# Mutating a minibinder against alkylmercury lyase

The target is alkylmercury lyase from Sulfolobaceae: MSEEILNKITSHRPTNFKIIEQDSKEIYVYCALDVLLYAALTCNDIIVETTLSGENTRFKLDANSELILSFINPHDAEKLPPSYNTPSTICPYSRFFTNLEEFESWRNTLPEEIRHLVIPISVKEALFIIKRYVISSLDNG

The starting binder is: QHRRRHGSKAEQRAAKIRIKRLMILIMRRVEKDFKNDDDDDDDDERFKRIEAFAYFIAFKLFFLFVNNQ

Predicted structure:
């Protein structure tokens, strides 16, 4: 299952989320969640190139990260118009931010019908959740 | 007569079943950690955030396996 997941989150076309591996191989994924999934599934600290604070930025992602990740609250996602309730429309709302203030500034630029659906989580907590609940469930079954 | 389905069709159905089972297992593990005998869980916000993020992962994975086959 892990290899299947890695294949599904990997884009054949350039995206705003580039992962740079040790052998200089470049991998593109669709959103910030996929970056975390890639790191957790490969058990690697990775180098990421994506928009951060309005600039294309290259940084190392690890367990000591102080970044914020955004995502759509799925409890309200079923209330979205059908055009908003697909991976291609939801992935743009999963991004990295340096802090909560930058997240809030970005959220305020979103359409009103989506703004309240987008919530933040620390990268540290997101990685913990992936490891504790997602990875462990793959190992058991 | 043997029953033969198109390989991509059968593979999609098998992947859908596997991903549904994974989603159920993930959510059960979250519930297990937050199902305690304390009646007064005043900090529901941490649970709601963890549950929401876990379900977001499950939702994305389900859609990827169903629609990208």

All structures and changes in binding reported here are predicted, not measured.

## Design 1: R46->N, E51->Q, N68->D

Problem: Is predicted binding impaired by R46->N and E51->Q in the binder's second helix, with N68->D in a loop?

Solution: No, it is preserved. The binder loses a salt bridge to target E125 and a hydrogen bond to target H75, while D68 gains a salt bridge to target K8. These changes may offset one another, or each may matter little. The starting binder remains the working design.

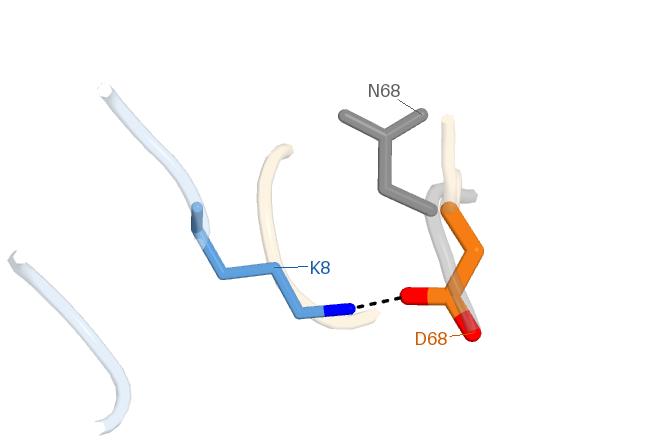
N68->D beside target K8, with the old side chain gray, the new one orange and the target's residue blue. The close-ups each come from a single predicted structure, whose polar contacts are dashed; some don't hold up in repeat predictions, and the text doesn't count them.

## Design 2: I26->A, F56->Y, F63->Y

Problem: Do I26->A in the first helix and F56->Y and F63->Y in the second sacrifice binding strength?

Solution: Yes, predicted strength is sacrificed. Binder A26 keeps target Y133 but no longer reaches V134, and binder R18 loses its salt bridge to target E4. Both new tyrosines retain the old packing, and Y56 adds target I90. Lost bulk at position 26 is a plausible cause, though it is not tested alone. The mutations are dropped.

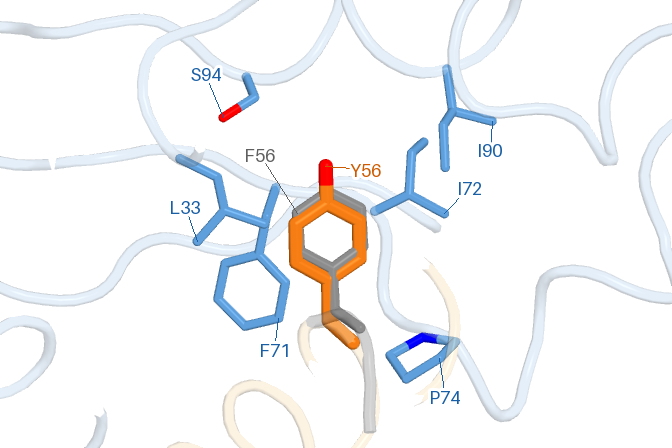
F56->Y among target L33, F71, P74 and I90.

## Design 3: D33->L, F53->Q, F65->L

Problem: Is binding to the target diminished in the variant with D33->L, F53->Q and F65->L?

Solution: Yes, predicted binding is greatly diminished, and the binder cannot be placed reliably on the target. In the working design, binder D33 bonds to target R132 and Y133, binder F53 fills a hydrophobic patch including target L33, F71 and I129, and binder F65 lies against the target's N-terminal helix. Removing a charge and aromatic packing together is probably too costly, but the blame cannot be divided. Nothing is kept.

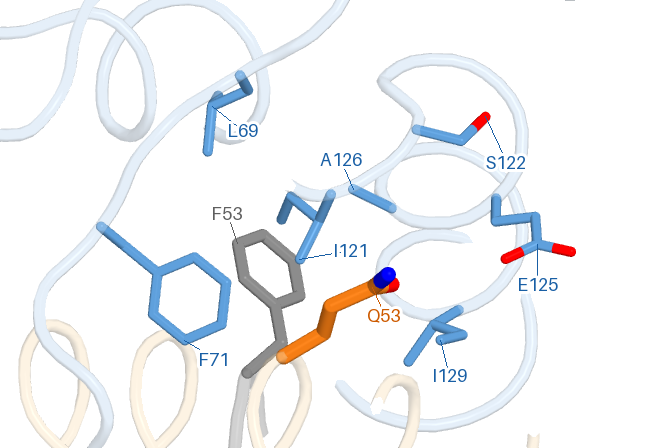
F53->Q among target L69, F71, I121, A126 and I129.

## Design 4: L25->M

Problem: Is L25->M, in the first helix, bad news for binding?

Solution: It is predicted to be neither good nor bad. Methionine rests against target S137 as leucine does, so its extra flexibility seems to offer nothing here. The working design keeps L25.

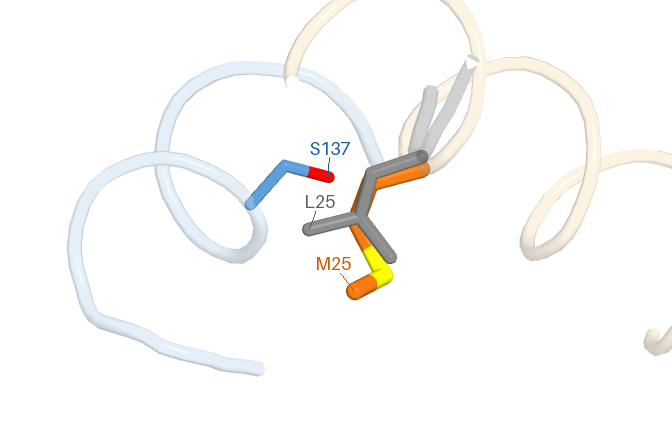
L25->M beside target S137.

## Design 5: R29->W, F53->M, F65->Q

Problem: Do R29->W, F53->M and F65->Q strengthen or weaken the complex?

Solution: They do neither in the prediction, although the binder shifts. Binder W29 keeps target Y133, binder M53 loses target L69 and I130, and binder Q65 leaves the target's N-terminal helix. New packing elsewhere, such as binder I50 against target Y133, may compensate. The working design is unchanged.

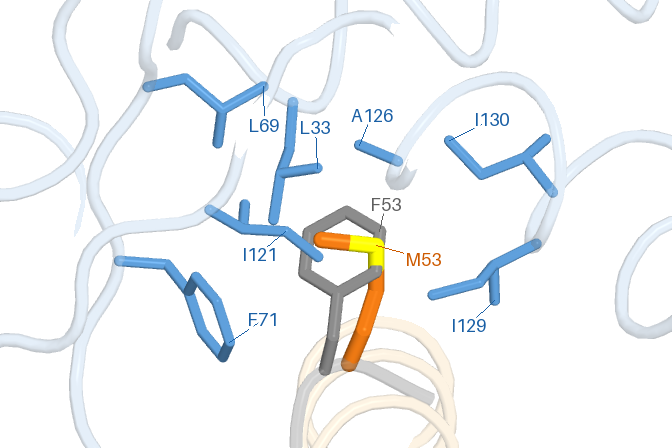
F53->M among target L33, L69, F71, I121 and I130.

## Design 6: V30->S

Problem: Is binding impaired by V30->S, in the first helix?

Solution: Yes, computed binding is severely impaired. Serine still touches target Y133, so the contacts alone do not explain the loss. Possibly the aromatic ring needs valine's nonpolar surface, for which a small hydroxyl side chain is a poor substitute. Binder V30 stays.

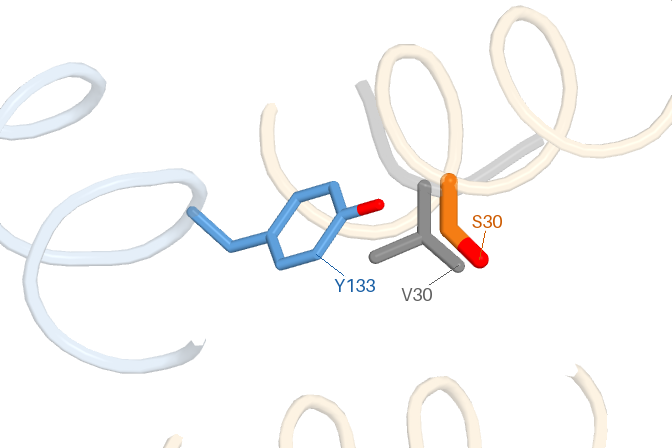
V30->S beside target Y133.

## Design 7: D33->P

Problem: Does D33->P, in the first helix, sacrifice binding strength?

Solution: Yes, strength is expected to fall. Aspartate forms a salt bridge with target R132 and a hydrogen bond with target Y133, whereas proline only grazes Y133. Losing those bonds is a likely cause, and proline, which lacks a backbone NH, may also disturb the helix. Binder D33 stays.

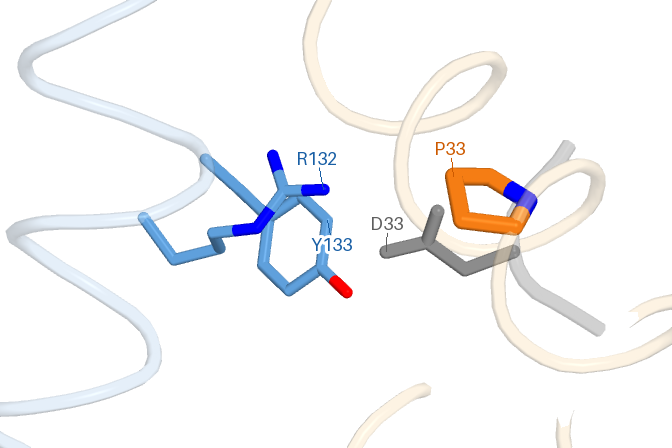
D33->P beside target R132 and Y133.

## Design 8: I26->V, I50->N, L64->Y

Problem: Is binding diminished in the variant with I26->V in the first helix and I50->N and L64->Y in the second?

Solution: Yes, modelled binding is sharply diminished. Binder V26 loses target V134, and binder N50 sets a polar amide against target I129. Binder Y64 reaches beyond target K8 to I9, Y30 and P87, and hydrogen bonds to target D34. Added contacts evidently do not guarantee a gain, though no single mutation can be blamed. All are discarded.

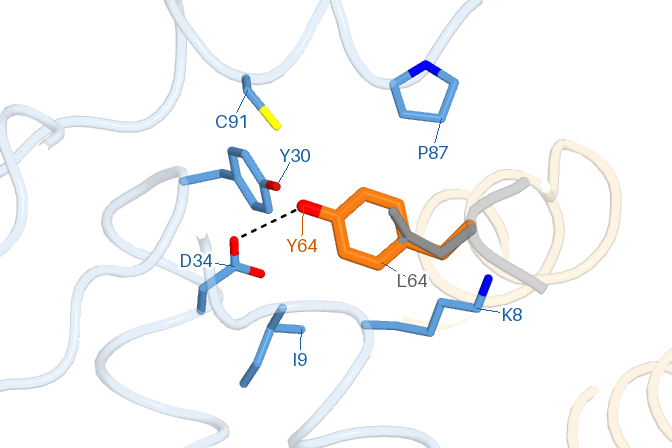
L64->Y among target K8, I9, Y30, D34 and P87.

## Design 9: K60->N

Problem: Is K60->N, in the second helix, bad news for binding?

Solution: No, the predicted effect is neither good nor bad. Lysine's salt bridge to target D34 and packing against C91 give way to asparagine's contact with target L33, while binder F59 picks up target T86. The salt bridge thus appears replaceable. The working design retains K60.

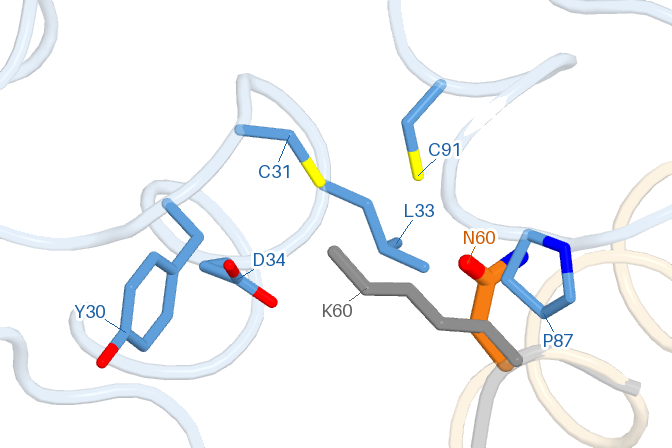
K60->N near target L33, D34 and C91.

## Design 10: L25->A

Problem: Does L25->A strengthen or weaken the complex?

Solution: It is computed to do neither. Alanine scarcely reaches leucine's partner, target S137, but binder R29 now packs there. Since methionine is also tolerated, binder position 25 probably contributes little. The mutation is not kept.

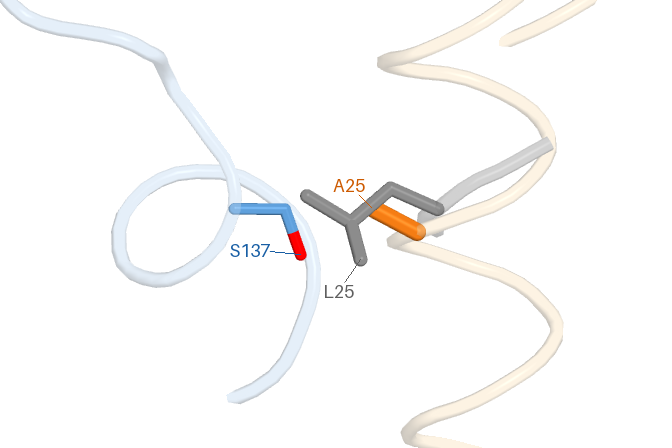
L25->A beside target S137.

## Design 11: I50->T

Problem: Is binding impaired by I50->T, in the second helix?

Solution: Not at all; predicted binding is enhanced. Threonine keeps isoleucine's contact with target I129 and adds Y133, while binder R49 now packs against its salt-bridge partner, target E125. Threonine is smaller but still branched, with a methyl group that asparagine lacks, and may fit this target helix more snugly. I50->T enters the working design.

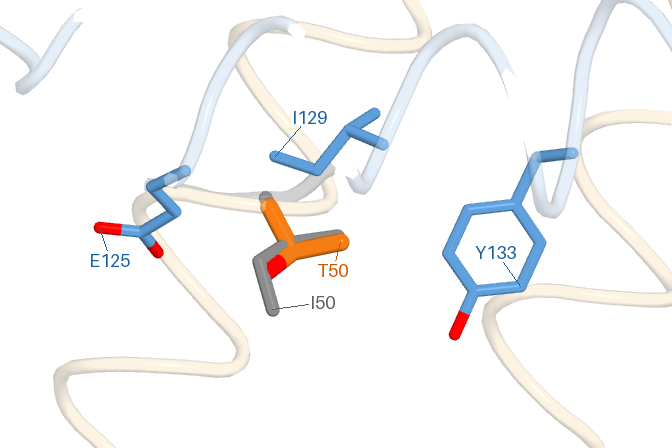
I50->T near target E125, I129 and Y133.

## Design 12: R29->Q

Problem: Does R29->Q, in the first helix, sacrifice binding strength?

Solution: No, modelled strength is preserved. In the new working design, binder R29 lies against target Y133 and N140 and hydrogen bonds to target S136 and S137. Glutamine keeps only the Y133 contact, suggesting that those hydrogen bonds add little, perhaps because water can replace them. Binder R29 stays.

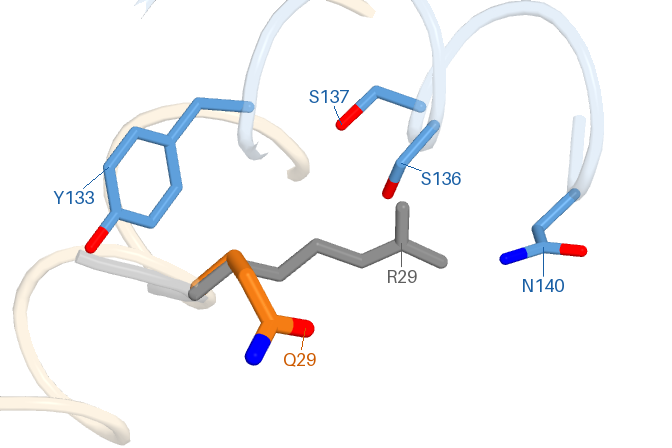
R29->Q near target Y133, S136, S137 and N140.

## Design 13: V30->I, I57->Y, F63->Y

Problem: Is binding diminished in the variant with V30->I, I57->Y and F63->Y?

Solution: Yes, it is predicted to be diminished. Binder I30 and Y63 keep the old partners. In the second helix, Y57 adds target L37 and a hydrogen bond to the backbone of target L33, while binder F53 loses target L69. The larger ring may crowd its neighbor a turn away, but the other mutations could also contribute. None is carried forward.

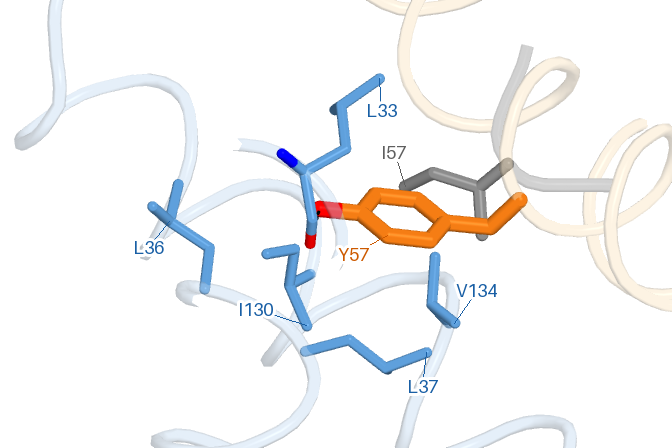
I57->Y among target L33, L37, I130 and V134.

## Design 14: R49->E

Problem: Might R49->E, in the second helix, be bad news for binding?

Solution: No, it is neither good nor bad for computed binding. Glutamate still lies against target I121, but the salt bridge with target E125 becomes a close pair of negative charges. The contacts do not explain this tolerance, though solvent may screen the repulsion. The working design keeps R49.

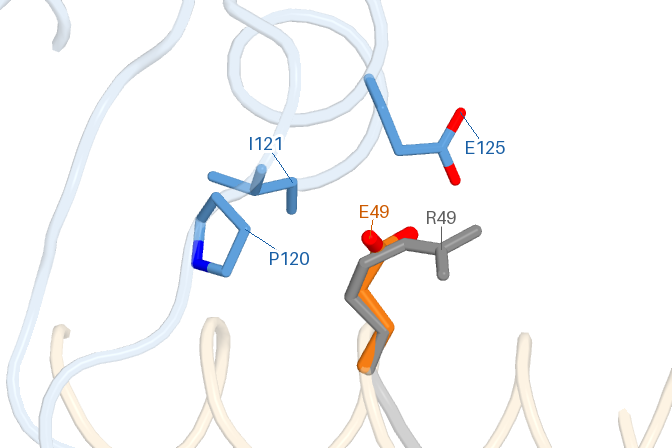
R49->E near target P120, I121 and E125.

## Design 15: F53->M, F63->I, L64->F

Problem: Do F53->M, F63->I and L64->F, all in the second helix, strengthen or weaken the complex?

Solution: They weaken the modelled complex. Binder M53 again loses target L69 and I130, and binder I63 loses target T86, while binder F64 adds target I9, Y30 and P87. Thinner packing or an awkward ring at position 64 could be responsible. F53->M is tolerated in design 5, so any cost it has probably depends on context. The mutations are dropped.

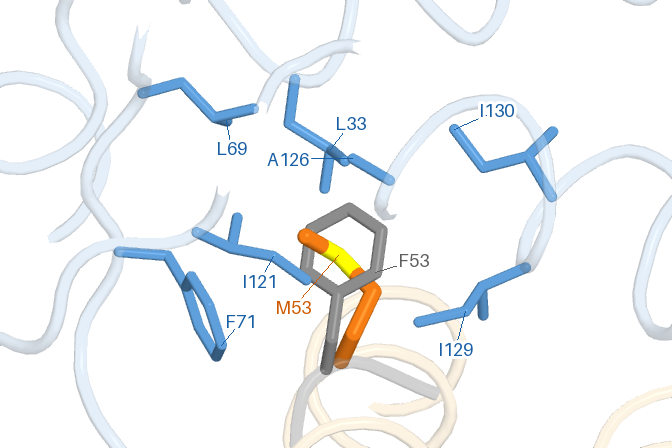
F53->M surrounded by target L33, L69, F71, I129 and I130.

## Design 16: I26->M, R29->S, F63->I

Problem: Is binding impaired by I26->M, R29->S and F63->I?

Solution: No, it is expected to be preserved. Binder M26 gives up target Y133 but holds V134, unlike alanine or valine there. Binder S29 keeps only target Y133, and binder I63 only target P87. The lost contacts appear dispensable in this combination. The working design does not change.

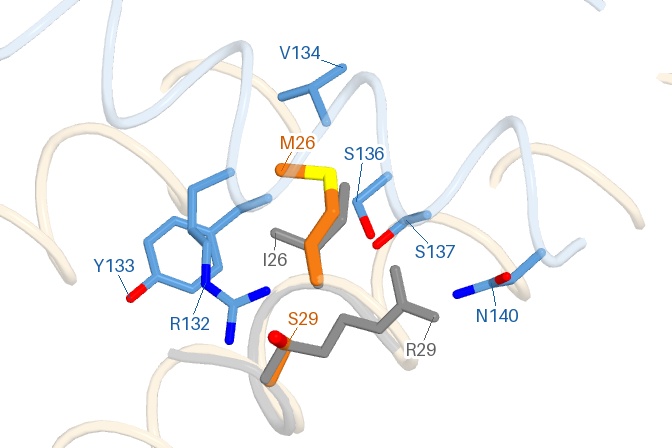
R29->S and I26->M near target Y133, V134, S136 and S137.

## Design 17: F56->Y, K60->H, L61->F

Problem: Do F56->Y, K60->H and L61->F, all in the second helix, sacrifice binding strength?

Solution: No, predicted strength improves. Binder Y56 keeps target L33, F71 and P74 but loses I90. Binder H60 trades the salt bridge with target D34 for a hydrogen bond and packs against target L33. Binder F61 extends from target I5 to L37 and V134. Fuller coverage of this hydrophobic surface may explain the gain, but the credit belongs to the group. All three join the working design.

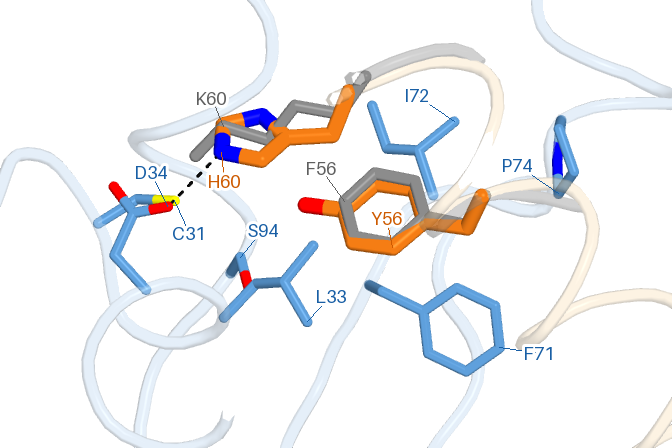
F56->Y and K60->H near target L33, D34, F71 and P74.

## The final design: I50->T, F56->Y, K60->H, L61->F

Design 17 is the best overall. It has a confidently modelled interface and is predicted to bind far better than the starting binder.

Its sequence is: QHRRRHGSKAEQRAAKIRIKRLMILIMRRVEKDFKNDDDDDDDDERFKRTEAFAYYIAFHFFFLFVNNQ

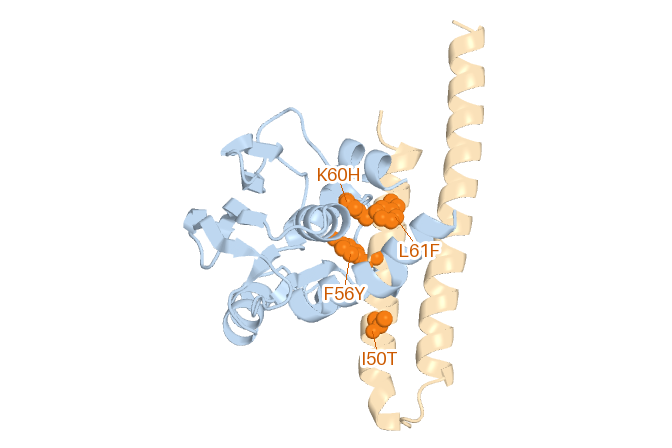
The whole final complex, with the target pale blue, the binder pale orange and the side chains that differ from the start as orange spheres.

## What this target wants from a binder

The predictions favor two helices covering the hydrophobic surface around target L33, F71, I129, Y133 and V134. On the binder's first helix, the clearest preferences are a nonpolar valine at 30 against target Y133 and an aspartate at 33 bonding to target R132 and Y133. Less directly, they favor a side chain at 26 long enough to reach target V134.

On the second helix, they favor a compact threonine at 50 and, as a group, tyrosine at 56, histidine at 60 and phenylalanine at 61. Phenylalanine at 53 covers its patch more fully than methionine. Binder positions 25, 29 and 49 are forgiving, and position 60 needs no salt bridge.

The predictions argue against serine at 30 and proline at 33. Short side chains at 26, asparagine at 50, glutamine at 53, tyrosine at 57 or 63 and aromatic rings at 64 also deserve caution, although each appears only alongside other mutations.